Reshaping a minibinder against a bacterial MmcQ/YjbR protein

A tryptophan on a loop of the target, a bacterial MmcQ/YjbR family DNA-binding protein, marks a site that also holds a second tryptophan and several arginines. A three-helix, 63-residue binder was altered against this site, each round starting from the best design so far. All structures and binding effects here were computed, and none has been tested experimentally.

Target: MTDPGDVPPEILARLRPVCLGLPEAYEEPAWVGTRWRIRKRTFAHVLTVDPDHQAAYARAAASDEPICVLTFRSPGDEIAGLLAGGRPFFKPDWGADVVGMVVDDGVDWAEVGELLTESYCVLAPKKLAALVDRPDGPPARPTGPGQPSGTSGARRDMLPG

Starting binder: SDKARAEKIAAQIISVQAQLKKLAAEGKEGSKAYQELANELEELFQELFSGKGTEELYKKLKQ

Predicted structure:
């Protein structure tokens, strides 16, 4: 028997590598569910929503059944695009940058990884965010990918944005 | 208790809202301080609304 607020372990196993791989990110229990933070800001929060108990979440997701949701932050100019695609995205009304998604068997985990990385970059100090999104100017001497050493700096984002 | 936790979070929300209102009155909506408080407010609402029945409790408190 699973408490309504419990997140399935397989979902946590998917989220942890993405979230904990980001500079100085940490995991902690939320009041309900699990959250990942940078400094004192939550860039990902996963919880099971019961419509009888978490009415604001259930209403935002338009669900009358228990669901697992992931909330994250999105840049303001990207929110409309996420919502225009419809399911699985929904817009909680208590945060200007907060976006939610229903987490079910259809989740595209590569997309989630990209969304959570962007959420982190919205909230993190610029120097830390730069370790994820920057630099766009590679060294003058390009290096083939060769054998990744397993260090966090093996590949950089080289795109200008 | 859950009720005590909800009341503590609601009190924090009210305090942060008052601080944001003060900064807005000073024309500081673009400041780092305003942004940090706005982010904190979103965190507090997200946590409060995850609690059982706490949206109704908050509505009663803000009258």
């Amino acid at each position: 028997m699973t408490d309504p607020g419990d997140v399935p372990p397989e979902i946590l196993a998917r989220l942890r590598p993405v979230c904990l791989g980001l500079p100085e990110a940490y995991e902690e229990p939320a009041w309900v569910g699990t959250r990942w933070r940078i400094r004192k800001r939550t860039f990902a929060h996963v919880l099971t929503v019961d419509p009888d108990h978490q009415a604001a979440y259930a209403r935002a997701a338009a669900s009358d059944e228990p669901i697992c949701v992931l909330t994250f932050r999105s840049p303001g100019d990207e929110i409309a695009g996420l919502l225009a695609g419809g399911r699985p995205f929904f817009k909680p009304d208590w945060g200007a940058d907060v976006v939610g998604m229903v987490v079910d068997d259809g989740v595209d985990w590569a997309e989630v990884g990209e969304l959570l990385t962007e959420s982190y970059c919205v909230l993190a100090p610029k120097k830390l965010a730069a370790l994820v999104d920057r630099p766009d100017g590679p060294p003058a001497r390009p290096t083939g990918p060769g054998q990744p050493s397993g260090t966090s700096g093996a590949r950089r984002d080289m795109l200008p944005g | 208790s859950d009720k005590a936790r909800a009341e503590k979070i609601a009190a924090q929300i009210i305090s942060v809202q008052a601080q944001l209102k003060k900064l807005a009155a000073e024309g500081k909506e673009g400041s780092k301080a305003y942004q940090e408080l706005a982010n904190e407010l979103e965190e507090l609402f997200q946590e409060l609304f995850s609690g059982k029945g706490t949206e109704e409790l908050y509505k009663k408190l803000k009258q």

Round 1 tried E43→S/Q46→V in the binder's second helix. E43 had a salt bridge to target R73 and hydrogen bonds to target T42, while Q46's side chain bonded to target H45 and T71. Following these changes, predicted binding was reduced. S43 only grazed target T42, and V46 rested against target H45 and V98, probably a poor trade for the polar bonds.

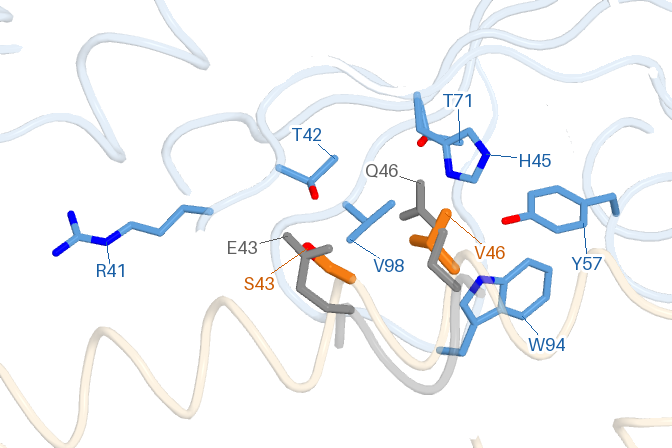
E43→S/Q46→V near target T42, H45 and T71, with old side chains gray, new ones orange and target residues blue. In every panel, a dashed line is a polar contact in that particular model; the text follows the consensus of the predictions, so the two can differ.

Round 2 tried E42→K, reversing a charge paired with target R73. By the model's reckoning, the variant was a stronger binder, and it was kept. K42 sat near the like-charged R73 but bridged to target D97, while binder N39 and Y58 gained hydrogen bonds. With both charges nearby, this position can apparently find a partner either way.

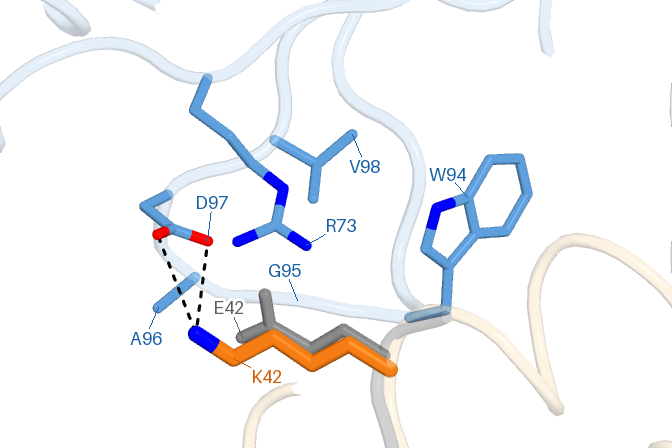
E42→K beside target R73 and D97.

Round 3 tried E36→R/K62→Y. E36 paired with target R41, and K62, in the third helix, touched target D93 and W94. Taken together, the changes appeared to disfavor binding heavily, and the model could not place the binder reliably. Repulsion between the new arginine and target R41 may have contributed.

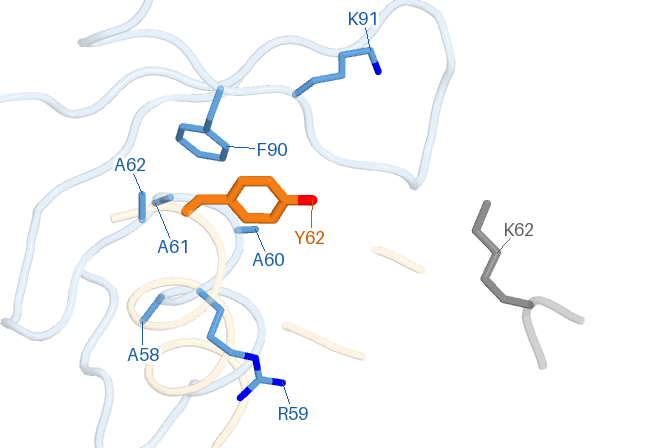
K62→Y, overlaid on the earlier pose, near target F90 and K91.

Round 4 tried E43→F/F45→R/E47→A. E43 bridged to target R37 and R73, F45 brushed target W94, and E47 met target W31 and R35. On this prediction, binding would be much weaker, with no dependable docking position. Removing two acids and adding an arginine probably suited this basic surface badly.

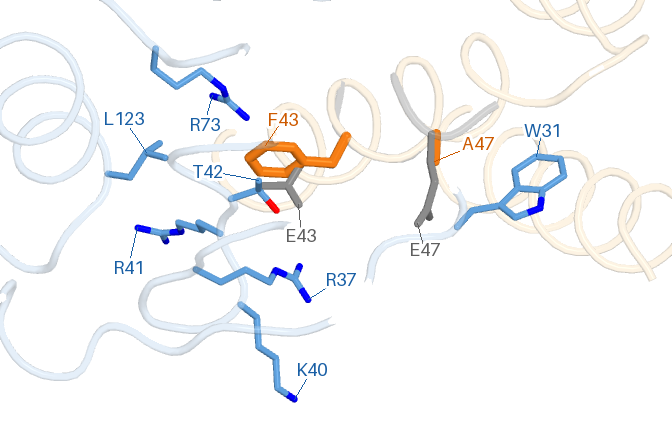
E43→F/E47→A, overlaid on the earlier pose, near target W31, R37 and R73.

Round 5 tried D2→V/E47→W. Both old residues lay against target W31, and E47 also bonded to its backbone and to target R35. It seemed from the model that the variant bound far less strongly, and its placement was uncertain. Tryptophan is bulky and cannot form E47's salt bridge, though D2→V may share the blame.

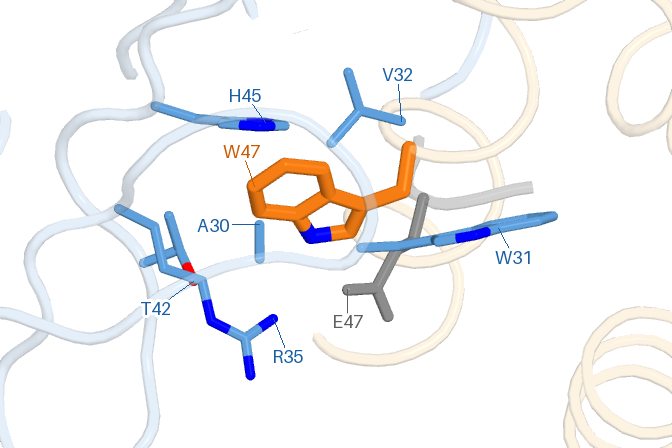
E47→W, overlaid on the earlier pose, near target W31 and R35.

Round 6 tried F49→V/K59→Q. F49 lay against target A56, Y57 and W94, while K59 had no lasting contact. The computed call was better, and both changes were kept. V49 still met target A56 and W94, Q59 skimmed target R59, and binder K62 gained a salt bridge to target D93. A smaller side chain may have let the third helix settle, or losing the lysine may have eased repulsion.

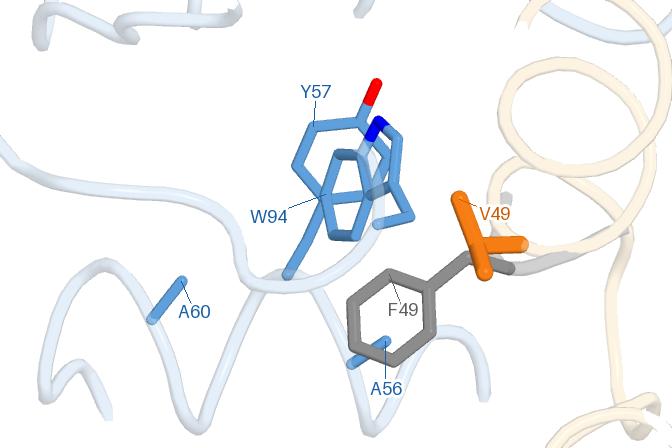
F49→V among target A56, Y57 and W94.

Round 7 tried E47→I/S50→N/E55→V. E47 touched target W31, S50's backbone bonded to target Q54, and E55 paired with target R59. Following these changes, predicted binding was sharply reduced, leaving no trustworthy arrangement to inspect. Losing two acids, one in a salt bridge, is a plausible cause.

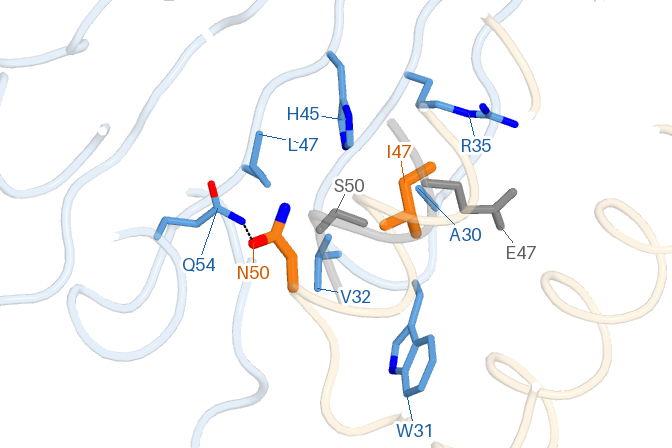
E47→I/S50→N near target W31, R35 and Q54.

Round 8 tried A6→Y/F45→Q, at residues that only brushed target W31 and W94, respectively. By the model's reckoning, the variant was a far weaker binder. The replacements touched those tryptophans just as lightly, and although a backbone bond to target H53 disappeared, the contacts hardly explain so large a drop.

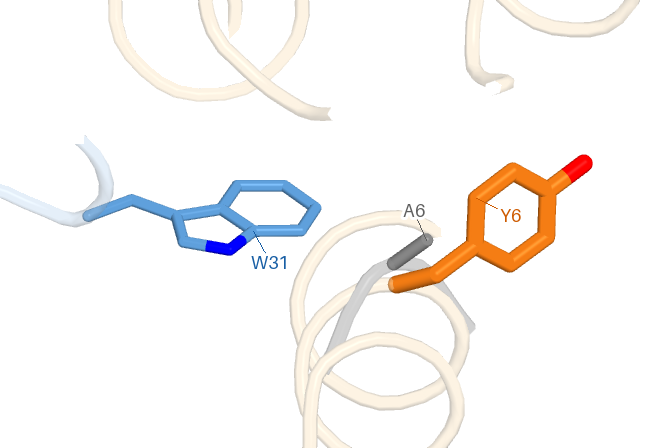
A6→Y beside target W31.

Round 9 tried N39→R/S50→Q. N39 rested on target R41, and S50 had its backbone bond to target Q54. Taken together, the changes appeared binding-neutral in the model and were not kept. Q50 added hydrogen bonds to the backbone of target W31 and V32, but R39 put a positive charge beside target R41, so gain and cost may have cancelled.

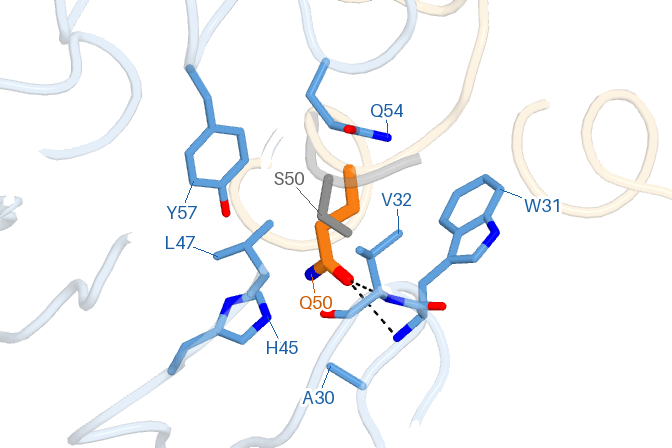
S50→Q near target W31, V32 and Q54.

Round 10 tried V49→I, at the residue touching target A56 and W94. On this prediction, binding would be essentially no different, so valine stayed. Isoleucine met the same partners, suggesting that an extra carbon fit but added little.

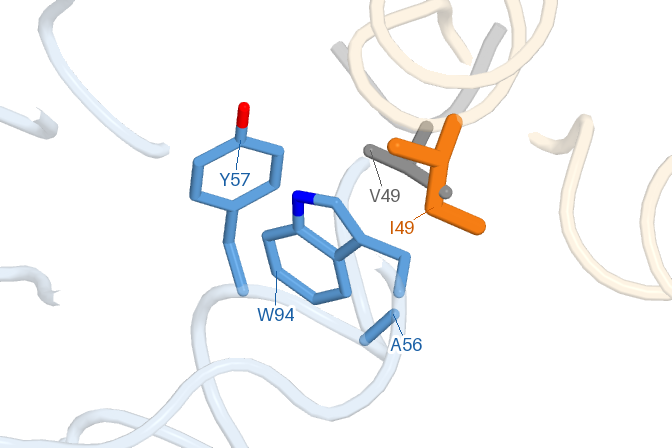
V49→I near target A56 and W94.

Round 11 tried Q46→W/V49→F/T54→S. Q46 bonded to target T71, V49 met target A56 and W94, and T54 touched target W31. It seemed from the model that the variant bound much less strongly than the best design so far. W46 made extensive contacts, including target H45, T71 and R73, yet binder Y58 lost its hydrogen bond to target D93 and its contact with A56. The added bulk may have pried the third helix away.

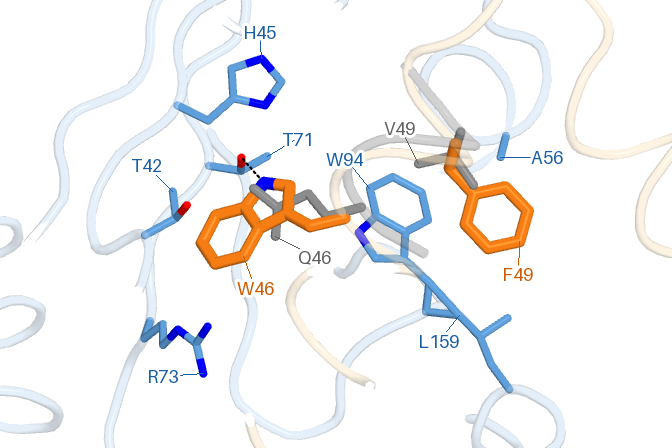
Q46→W/V49→F near target H45, A56, T71 and W94.

Round 12 tried K52→Y, at a loop residue lying against target H53. The computed call was far worse. Tyrosine kept that contact, while binder K42, Q46 and V49 each lost an interaction. The local contacts do not show why.

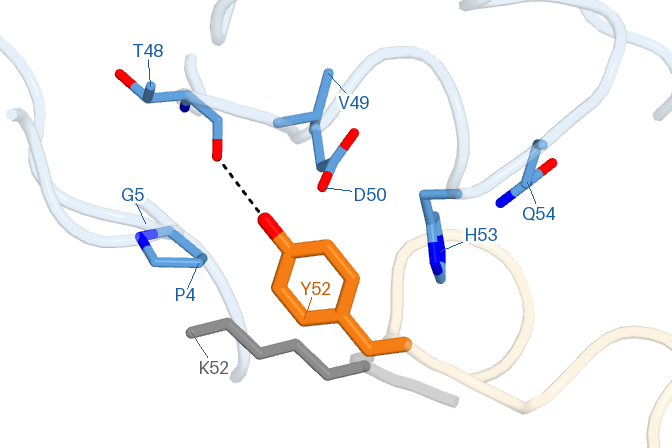
K52→Y beside target H53.

Round 13 tried E43→L/Q46→N/L48→M. E43 held target R37, T42 and R73, Q46 bonded to target T71, and L48 grazed target W31. Following these changes, predicted binding was greatly reduced. The binder shifted, N46 bonded to target Y57, and L43 scarcely reached target T42. Leucine cannot make salt bridges, which likely mattered, though its effect was not isolated.

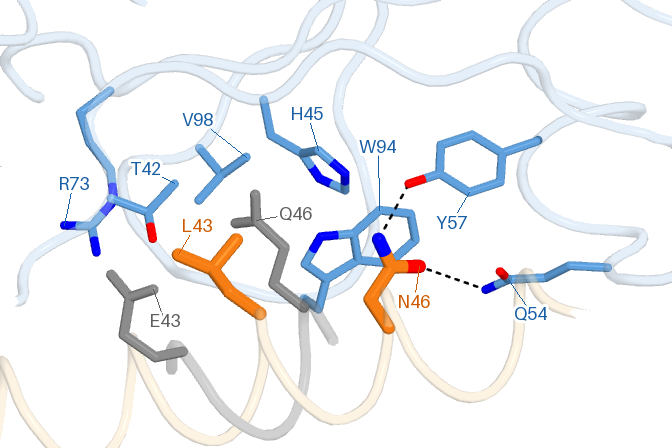
E43→L/Q46→N near target T42, Y57 and R73.

Round 14 tried D2→P/K52→G, at residues touching target W31 and H53, respectively. By the model's reckoning, the variant was a much weaker binder. Both replacements made only faint contact, the binder moved, and S50 lost its bond to target Q54. Glycine may have loosened the loop, though the proline could also be responsible.

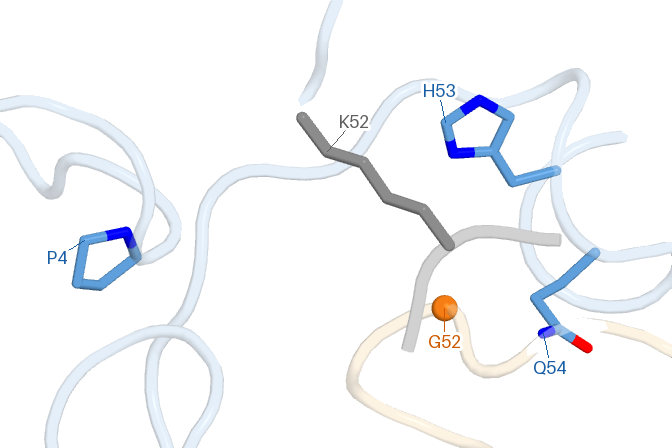
K52→G near target H53 and Q54.

Round 15 tried K42→D/Q46→M/E55→D. K42 paired with target D97, Q46 met target T71 and W94, and E55 paired with target R59. Taken together, the changes appeared to favor binding in the model, and all were kept. D42 bridged to target R41 and R73 despite the nearby D97, M46 rested on target T42, and D55 retained the salt bridge. Binder E43 also reached target R41, so better pairing with the arginines is one possible explanation.

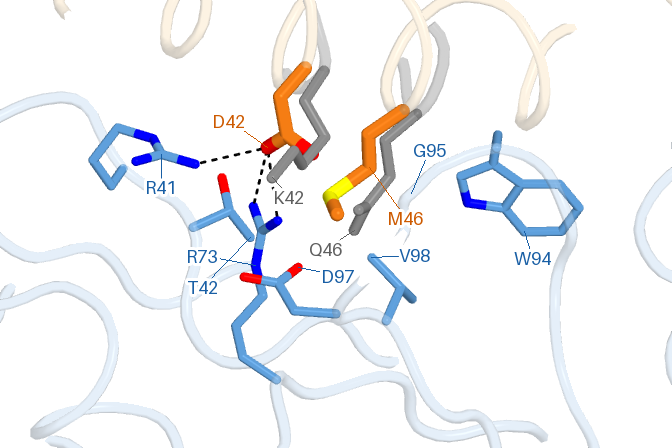
K42→D/Q46→M near target R41, T42, R73 and D97.

Round 16 tried K8→S/E29→T/K52→P. Only K52 had a steady contact, with target H53. On this prediction, binding would be about the same, and the changes were dropped. P52 touched target W31 as well as H53, while the other two stayed clear. The loop apparently did not require lysine itself.

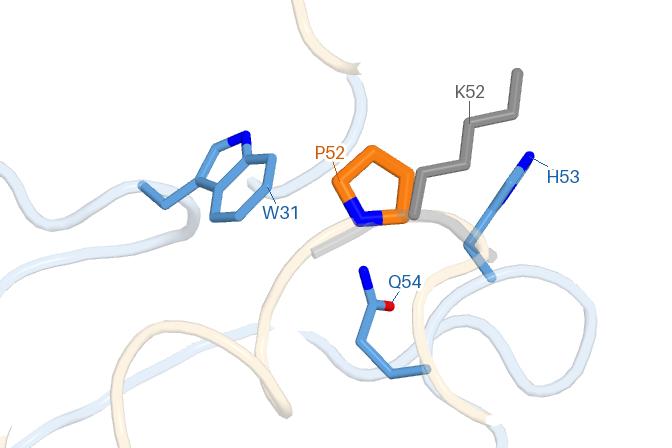
K52→P near target W31 and H53.

Round 17 tried I9→F/D55→N/Y58→I. I9 touched target W31, D55 paired with target R59, and Y58 lay against target A56, D93 and W94, hydrogen bonding to the latter two. It seemed from the model that the variant bound less strongly. F9 still met target W31, but N55 lost the salt bridge and I58 made no lasting contact, probably weakening the third helix's grip.

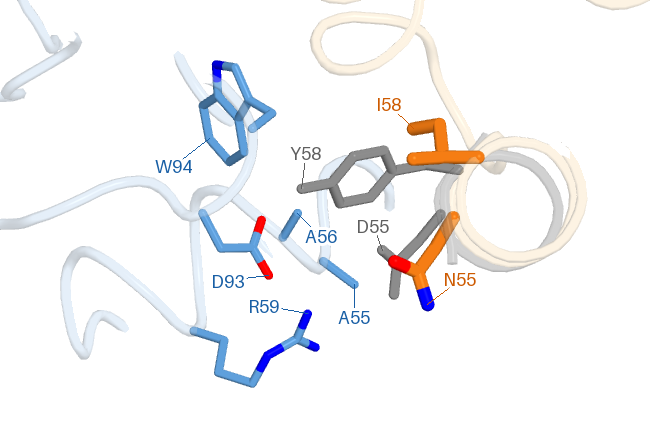
D55→N/Y58→I near target R59, D93 and W94.

Round 18 tried D42→F, replacing the acid that bridged to target R41 and R73. The computed call was worse. The ring lay against target R73, W94, G95 and V98, but binder E43 also lost its bridges to R41 and R73. Nonpolar contact apparently could not replace that charged network.

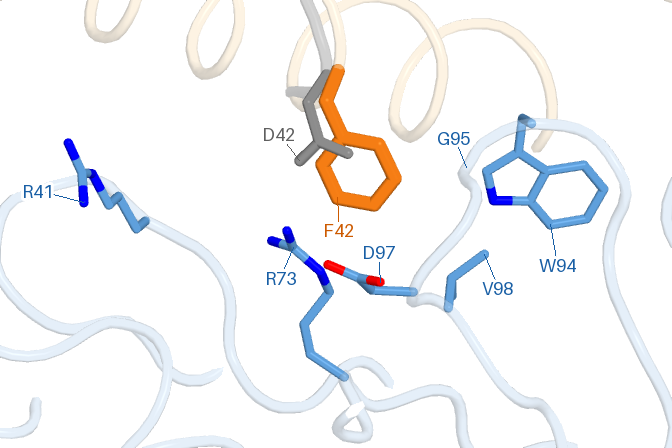
D42→F among target R41, R73, W94 and V98.

The best design overall came from round 15 and differed from the start by E42→D/Q46→M/F49→V/E55→D/K59→Q. It was predicted to bind far better, with a confidently modeled interface.

Final binder: SDKARAEKIAAQIISVQAQLKKLAAEGKEGSKAYQELANELDELFMELVSGKGTDELYQKLKQ

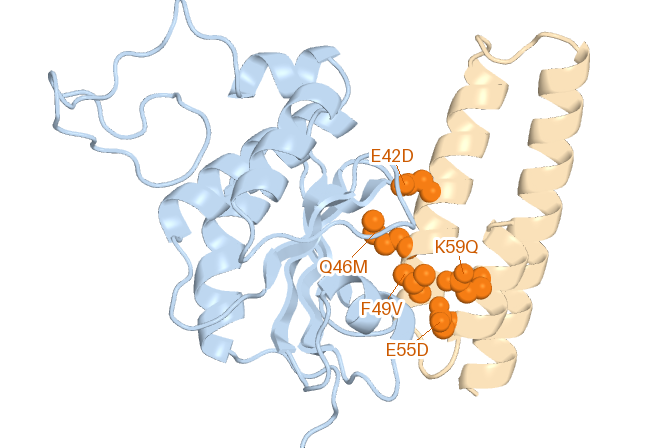
The final complex, with the target pale blue, the binder pale orange and changed side chains as orange spheres.

The predictions favor a binder that offers acids to this target's arginines: D42 and E43 for target R37, R41 and R73, and D55 for target R59. Lysine also served at binder position 42, where phenylalanine fared worse. They favor methionine at 46, valine or isoleucine at 49 against target A56 and W94, and tyrosine at 58, with K62, to engage target D93. Binder D2, R5, I9 and E47 surround target W31, while S50 and G53 supply backbone bonds to target Q54 and H53.

The predictions disfavor tyrosine at binder position 52, as well as every variant that replaced E43 or E47 or removed the acid at 55, although those always carried other changes. New aromatic side chains never improved predicted binding, even when they added contacts.